# Editing a minibinder against an Activator of Hsp90 ATPase homologue

The target was the Activator of Hsp90 ATPase homologue 1/2-like C-terminal domain-containing protein from Gammaproteobacteria.

Target sequence: MVSEQLSMFEGQSQNPAPTDKPSTIYLTKTVNASNQKVFDQWLMPVFIGEWMFGPKVQQEQVVSLENKVRKGGEFAFKVIRKGTEIEHSGEYIELDVPNKLVFSWSDSLHRSSKSRVTALFQEANNKTRLKIIIKLDPKLYNEKDSLKNQWSARCSALAAKFK

Starting binder: MTKEELKEVKKVYKKYKKKLKKLFKKNGAEKDIDKYLKKFAEYAQDYFEISKNVKQVLKYLKVAYLQIKFQLKIELKKRKKKK

Here is the predicted structure of the unmutated complex.
């Protein structure tokens, strides 16, 4: 595609770091449900509160979950963690229901940082392979392992909703 | 979507709107109802736009209702802690 080739050349980027190695998190989790059912867990704040910010991940109290589920829509998930209020916020970049979700991800502990999260929902044999790809903001390089552990726990909590 | 399906969607939307009004009144939260009905409408619209069929629309209307009920639960918990 010409547009793909143009993005490779037109964006003559400053490549400050090697692509997709030290700044990228990869996670995979098999979930015993259709991709539509798994995808729905990502759309609705009531569900997000149960798996993403639930007790199986860490001790957090949900303060508010605001979510505008459309391309360009913003979300804001506020929790209290160890006495500190943390806001997770971002914008939906792609919504390919029920196959793919792309959004930006920031938190109030790391102001001005912005990561990109891609969730892929690949259904086979009445199960969904959930693949999470997180292109971390370069400012978060020291947080990679802790963020990977946190997202891994979130994916496990999501999978645990389906026997 | 057929005319019959759209009629059912509107009927179910109005049903949940009524349930929310009753729920907020029951819990002494009437001052907040307009704010939360606006949020319900916004969720319902977003979910309608991404739905592929009437069955999914109806499912998501229920979820939009549950989201507002959940937000009310959070608000009531905050108010009890102030007492």

All structures and binding effects here were computed, and would need experiments to confirm them.

## The tyrosines of binder helix 2 and their helix 3 neighbours

The first mutant carried Y47I, replacing a helix 2 tyrosine that rested against target Met44 and Val69. This edit was predicted to weaken binding. No reliable bound arrangement emerged, so there were no new contacts to inspect. Possibly the shorter, branched isoleucine could not cover the same hydrophobic surface.

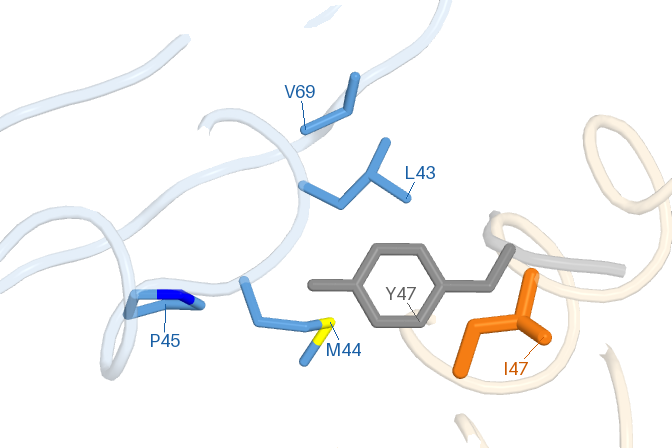
Y47I beside target Leu43, Met44, Pro45 and Val69, with the old side chain gray, the new one orange and target residues blue. Each close-up shows one of several predicted models, with close polar atoms joined by dashes; the text goes by what most predictions agree on, which may be fewer bonds.

Next came Y43S. Binder Tyr43 lay against target Pro45 and Asn67 and hydrogen-bonded to the backbone of Leu65. Relative to the working design, still the starting sequence, predicted affinity was lowered. Serine made no lasting contact, and a new one between binder Ile50 and target Val97 apparently did not make up for the missing ring.

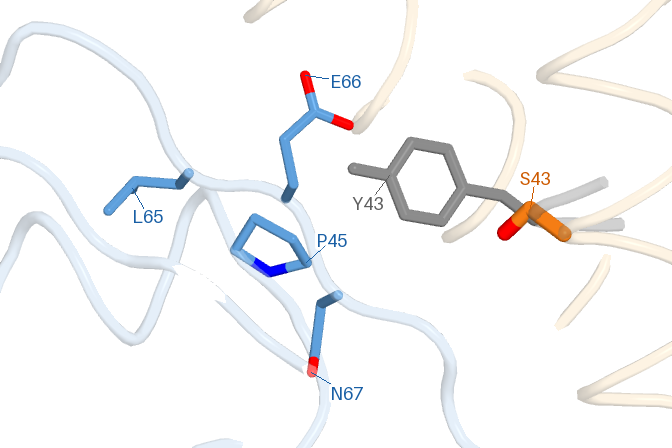
Y43S with target Pro45, Leu65, Glu66 and Asn67.

Y43Q offered the same target residues a longer polar side chain. Binding was expected to be diminished. Gln43 only grazed target Asn67, while binder Tyr47 lost target Met44 and binder Tyr60 picked up target Leu43. Hydrogen-bonding ability alone seemed a poor substitute for a flat ring against proline.

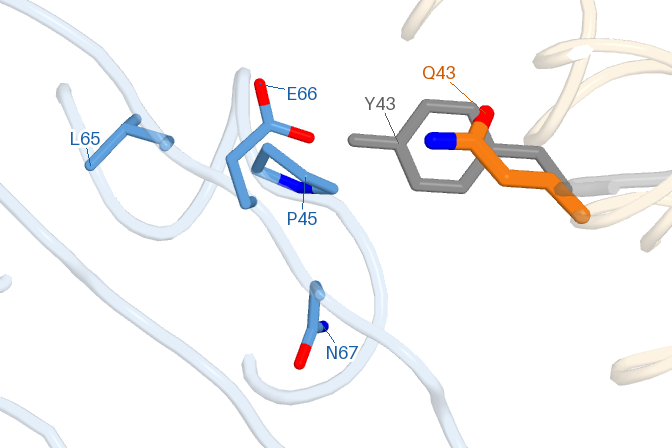
Y43Q beside target Pro45 and Leu65 through Asn67.

Y43A, Y60N and Q71Y were tried together. Besides Tyr43, they replaced two helix 3 residues: Tyr60, which hydrogen-bonded to target Gln36 and Asp40 and leaned on Asp40 and Met44, and Gln71, which bonded to the target's Leu65 backbone. With these in the binder, computed affinity fell. Ala43 and Asn60 had no stable partners, whereas Tyr71 kept the backbone bond and reached target Pro45. Binder Phe70 also shifted from target Val62 to Pro45. Losing two tyrosines probably outweighed any gain, though the individual effects could not be separated.

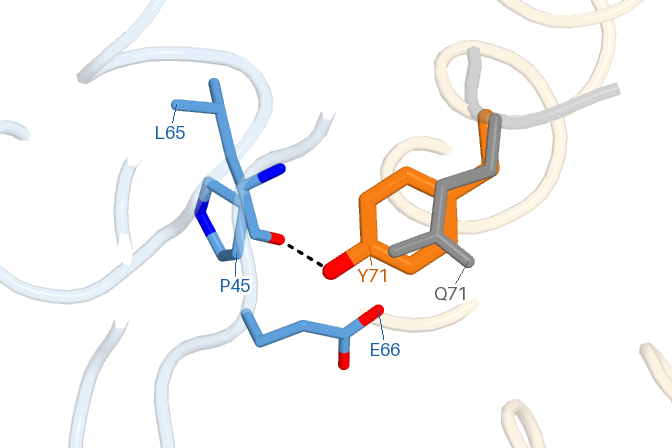
Q71Y with target Pro45, Leu65 and Glu66.

Y43N put a short amide where the ring had covered target Pro45 and Asn67. Applied to the working design, it disfavored modelled binding. Asn43 merely brushed Asn67, and binder Tyr47 and Tyr60 both lost target Met44. New contacts appeared elsewhere, including a salt bridge from binder Lys52 to target Asp96, suggesting that the binder sat differently without the ring.

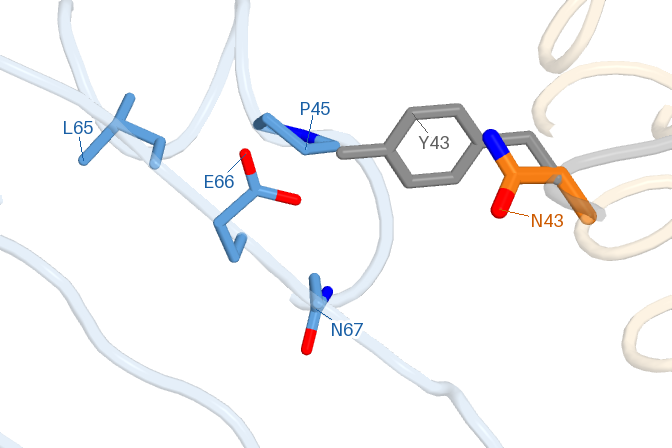
Y43N near target Pro45, Leu65, Glu66 and Asn67.

Another mutant combined Y43I, Q56E and K77N. In the working design, Tyr43 covered target Pro45, Gln56 hydrogen-bonded to target Gln36, and Lys77 had no regular partner. The predicted verdict was severe impairment. The binder could not be placed with confidence, so contacts could not explain the result, although a new negative charge near target Asp40 may have compounded the loss of the ring.

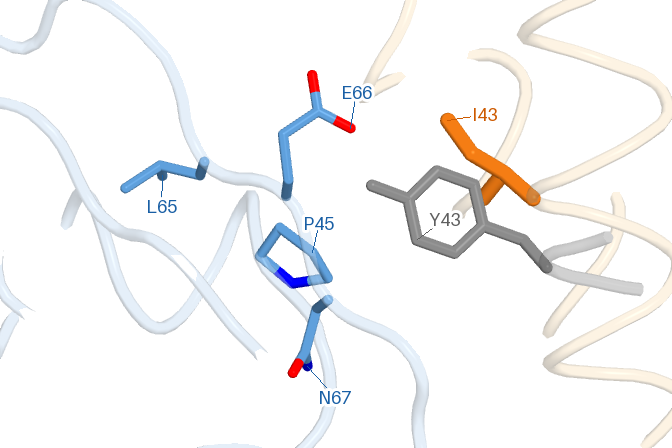
Y43I alongside target Pro45 and Leu65 through Asn67.

Y43S, Y60N and F70E exchanged three aromatics for polar residues. Binder Tyr43 had touched target Pro45, Tyr60 the patch around Asp40, and Phe70 the target's Val46, Val62 and Leu65. The combination weakened predicted binding greatly and gave no trustworthy complex. It probably removed too much nonpolar surface, and glutamate would be costly to bury among valines and leucine.

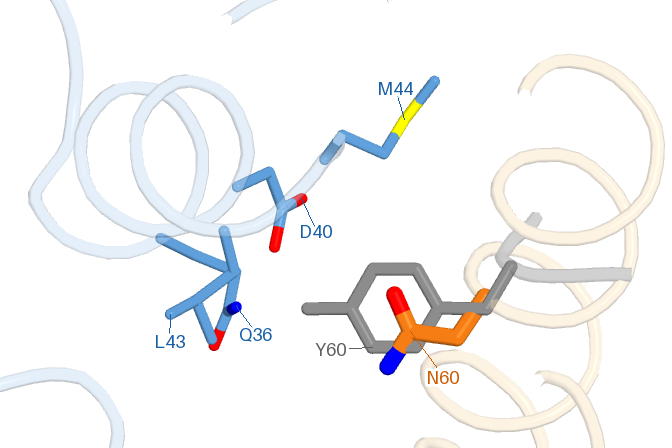
Y60N with target Gln36, Asp40, Leu43 and Met44.

Y60L changed only the binder tyrosine that met target Gln36, Asp40 and Met44. Compared with the working design, predicted affinity was sharply lowered, and no convincing binding mode remained. Leucine is hydrophobic but has neither ring nor hydroxyl, so this position probably needed tyrosine's reach, its hydrogen bonds or both.

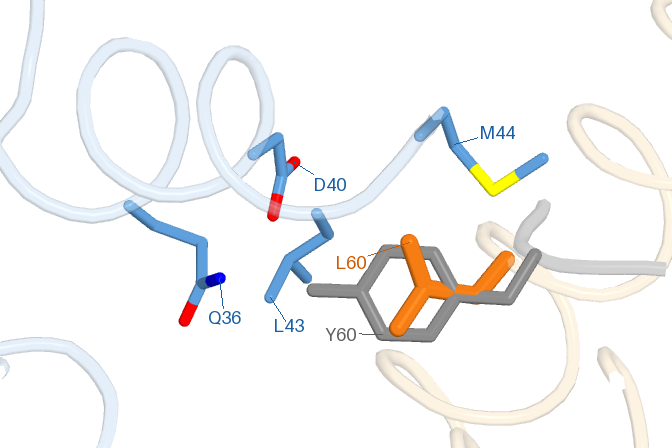
Y60L facing target Gln36, Asp40, Leu43 and Met44.

## Around target Val69

I50L altered a helix 2 residue that only skimmed target Leu43, Val69 and Val97. Binding was expected to be essentially unaltered, and the starting sequence remained the working design. Leu50 settled against Val69, but trading one aliphatic shape for another seemed to matter little here.

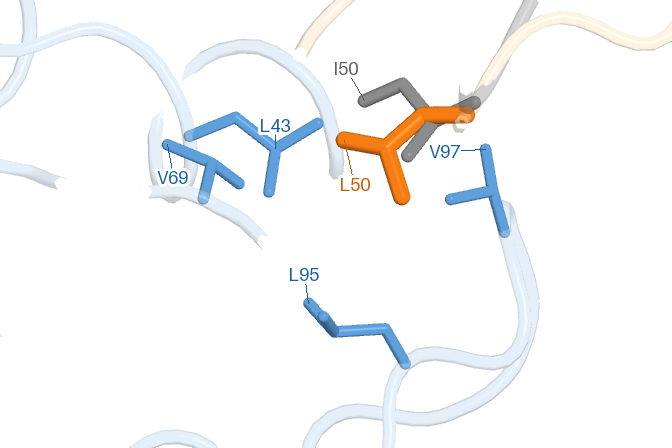
I50L among target Leu43, Val69, Leu95 and Val97.

D46Q replaced a helix 2 aspartate that touched target Val69, hydrogen-bonded to its backbone and formed a salt bridge with target Arg70. When glutamine went in, predicted affinity rose substantially, and this mutant became the working design. Gln46 kept a bond to the Val69 backbone and lay along target Lys68. The Arg70 bridge disappeared, as did the bridge from binder Lys59 to target Asp40 and the bond from binder Tyr43 to target Leu65.

A tally of contacts would not explain this gain. One plausible reading is that a longer, neutral amide reached the backbone more comfortably and cost less to strip of water than a carboxylate.

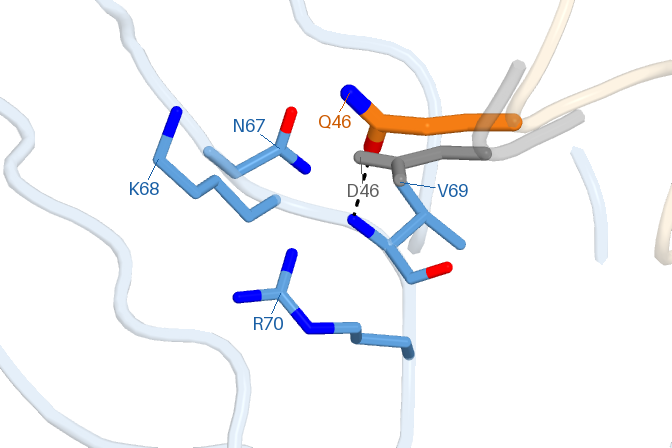
D46Q beside target Asn67, Lys68, Val69 and Arg70.

## Binder helix 3 along the target strand

K59F, F70Y and K77R were then introduced together. Neither lysine had a steady partner, while binder Phe70 sat against target Val46, Val62 and Leu65. The set favored modelled binding and was carried forward. Phe59 lightly touched target Asp40 and Phe47, Tyr70 retained Val46 and Leu65, and Arg77 reached target Gln61 and hydrogen-bonded to the Val62 backbone. Arginine's long reach may have extended the interface, but no mutant isolated its contribution.

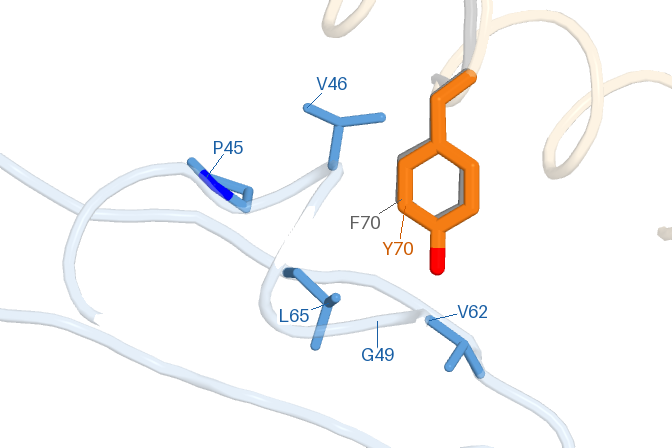
F70Y with target Pro45, Val46, Gly49, Val62 and Leu65.

K78L replaced a binder lysine that, in this working design, contacted target Val63 and hydrogen-bonded to its backbone. The computed verdict was improvement, and the edit was kept. Leu78 made only glancing contact with Val63, while binder Ile74 gained packing against target Val62. These contacts explained little, though leucine may have steadied the helix or let it settle closer to the strand.

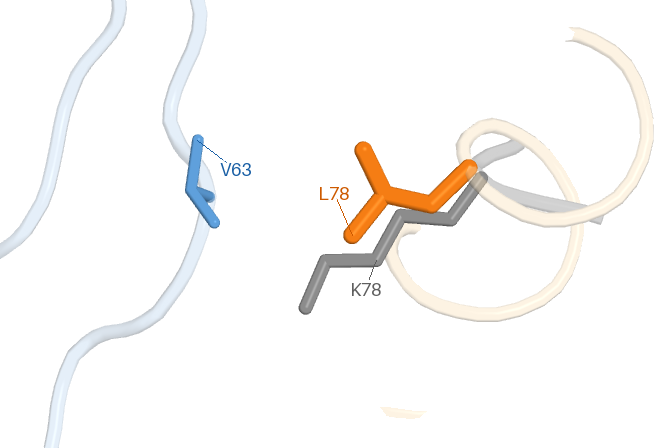
K78L next to target Val63.

## The patch at target Gln36 and Asp40

Q56R changed the binder glutamine that hydrogen-bonded to target Gln36. The edit was predicted to weaken binding severely. Arg56 rested on Gln36 and formed a salt bridge with target Asp40, but binder Tyr60 lost its bond to Gln36 and its packing on Asp40. A bridge from binder Glu42 to target Lys68 also vanished. The arginine probably competed with Tyr60 for the same partners.

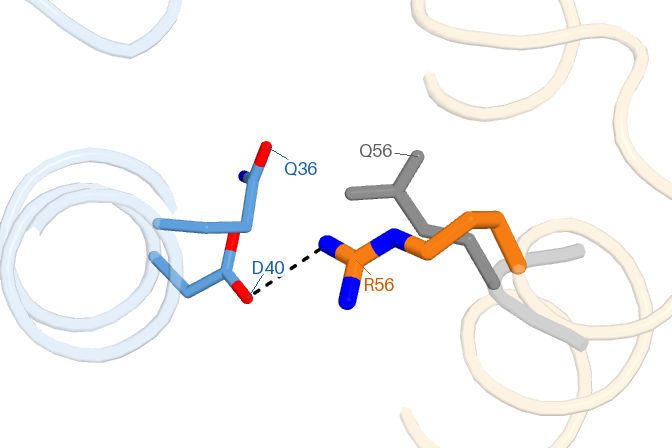
Q56R with target Gln36 and Asp40.

The next mutant carried Y43S, Q56V and F59W. By now binder Tyr43 touched target Pro45 and bonded to the Asn67 backbone, Gln56 still bonded to target Gln36, and Phe59 grazed target Asp40 and Phe47. Predicted affinity dropped far below that of the working design, with no dependable placement of the binder. Y43S had already been unfavorable alone, so the result said little about tryptophan at position 59.

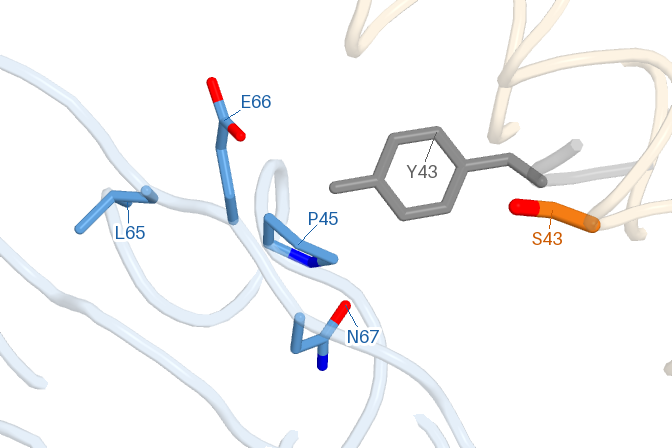
Y43S, overlaid on the earlier design's pose, with target Pro45, Leu65, Glu66 and Asn67.

Q56N kept the amide that bonded to target Gln36 but shortened the side chain by one methylene. Binding was expected to be greatly diminished, and no credible complex was found. Together with Q56R, this suggested that the site required both glutamine's length and its neutral amide.

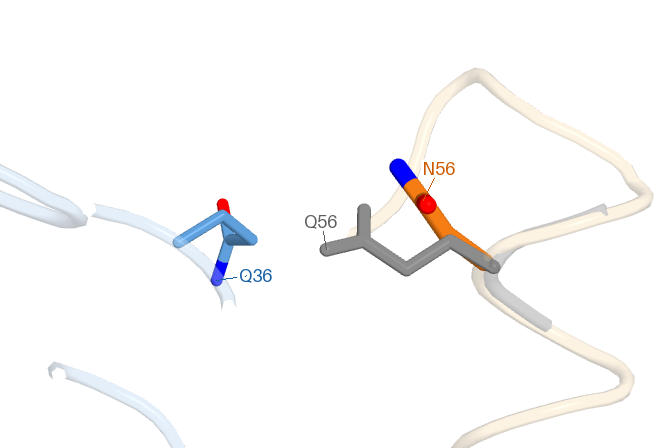
Q56N, overlaid on the earlier design's pose, with target Gln36.

## Beside target Leu65

Q71Y was now tried alone, at a binder position only loosely touching target Leu65 and Glu66. With the tyrosine in, predicted affinity fell. Tyr71 packed against target Pro45 and Leu65 and bonded to the Leu65 backbone, and binder Tyr43 and Gln67 gained packing too. The bridge from binder Glu42 to target Lys68 was lost, but the contacts did not clearly account for the decline.

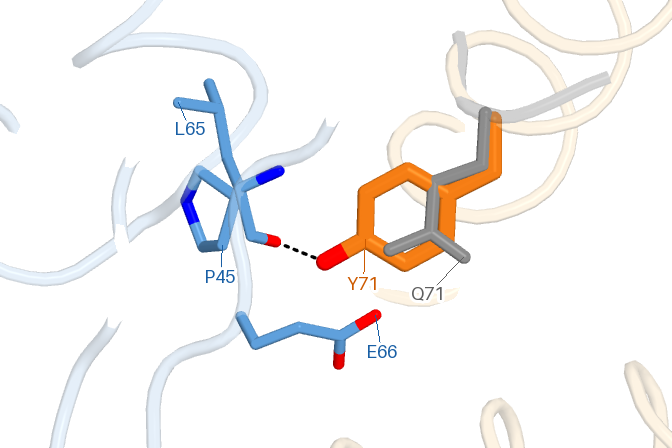
Q71Y beside target Pro45, Leu65 and Glu66.

## What this target wants from a binder

The best design carried D46Q, K59F, F70Y, K77R and K78L. It was predicted to bind far better than the start, with a confidently modelled interface.

Its sequence: MTKEELKEVKKVYKKYKKKLKKLFKKNGAEKDIDKYLKKFAEYAQQYFEISKNVKQVLFYLKVAYLQIKYQLKIELRLRKKKK

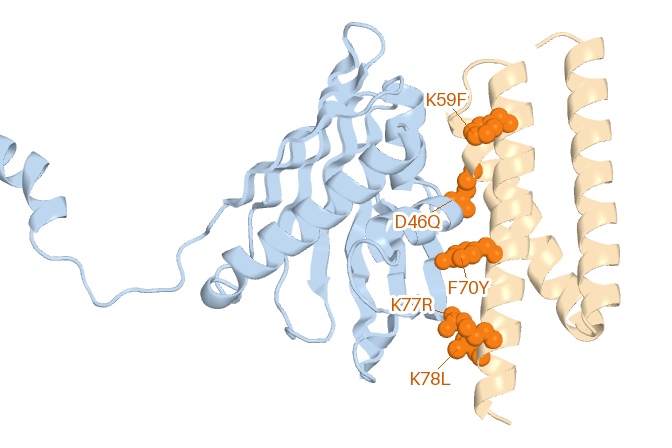
The whole complex, with the target pale blue, the binder pale orange and side chains that differ from the start as orange spheres.

The predictions favored tyrosines at binder positions 43, 47 and 60, covering target Met44 and Pro45, with Tyr60 also bonding to Gln36 and Asp40. They favored glutamine at 56 for target Gln36 and at 46 for the Val69 backbone. Binder Val63 and Gln67 also lay on the target's Met44 to Phe47 stretch, but were never varied.

Along the target strand, the preferred design placed Tyr70 on Leu65, Ile74 on Val62 and Val63, and Arg77 at the Val62 backbone, with leucine favored over lysine at binder position 78. Phe59, Tyr70 and Arg77 were supported only as a set.

The predictions argued against smaller replacements for the three original tyrosines, arginine or asparagine at 56, and tyrosine at 71. They also cautioned against chasing extra contacts, since a new salt bridge or more packing did not reliably improve computed binding.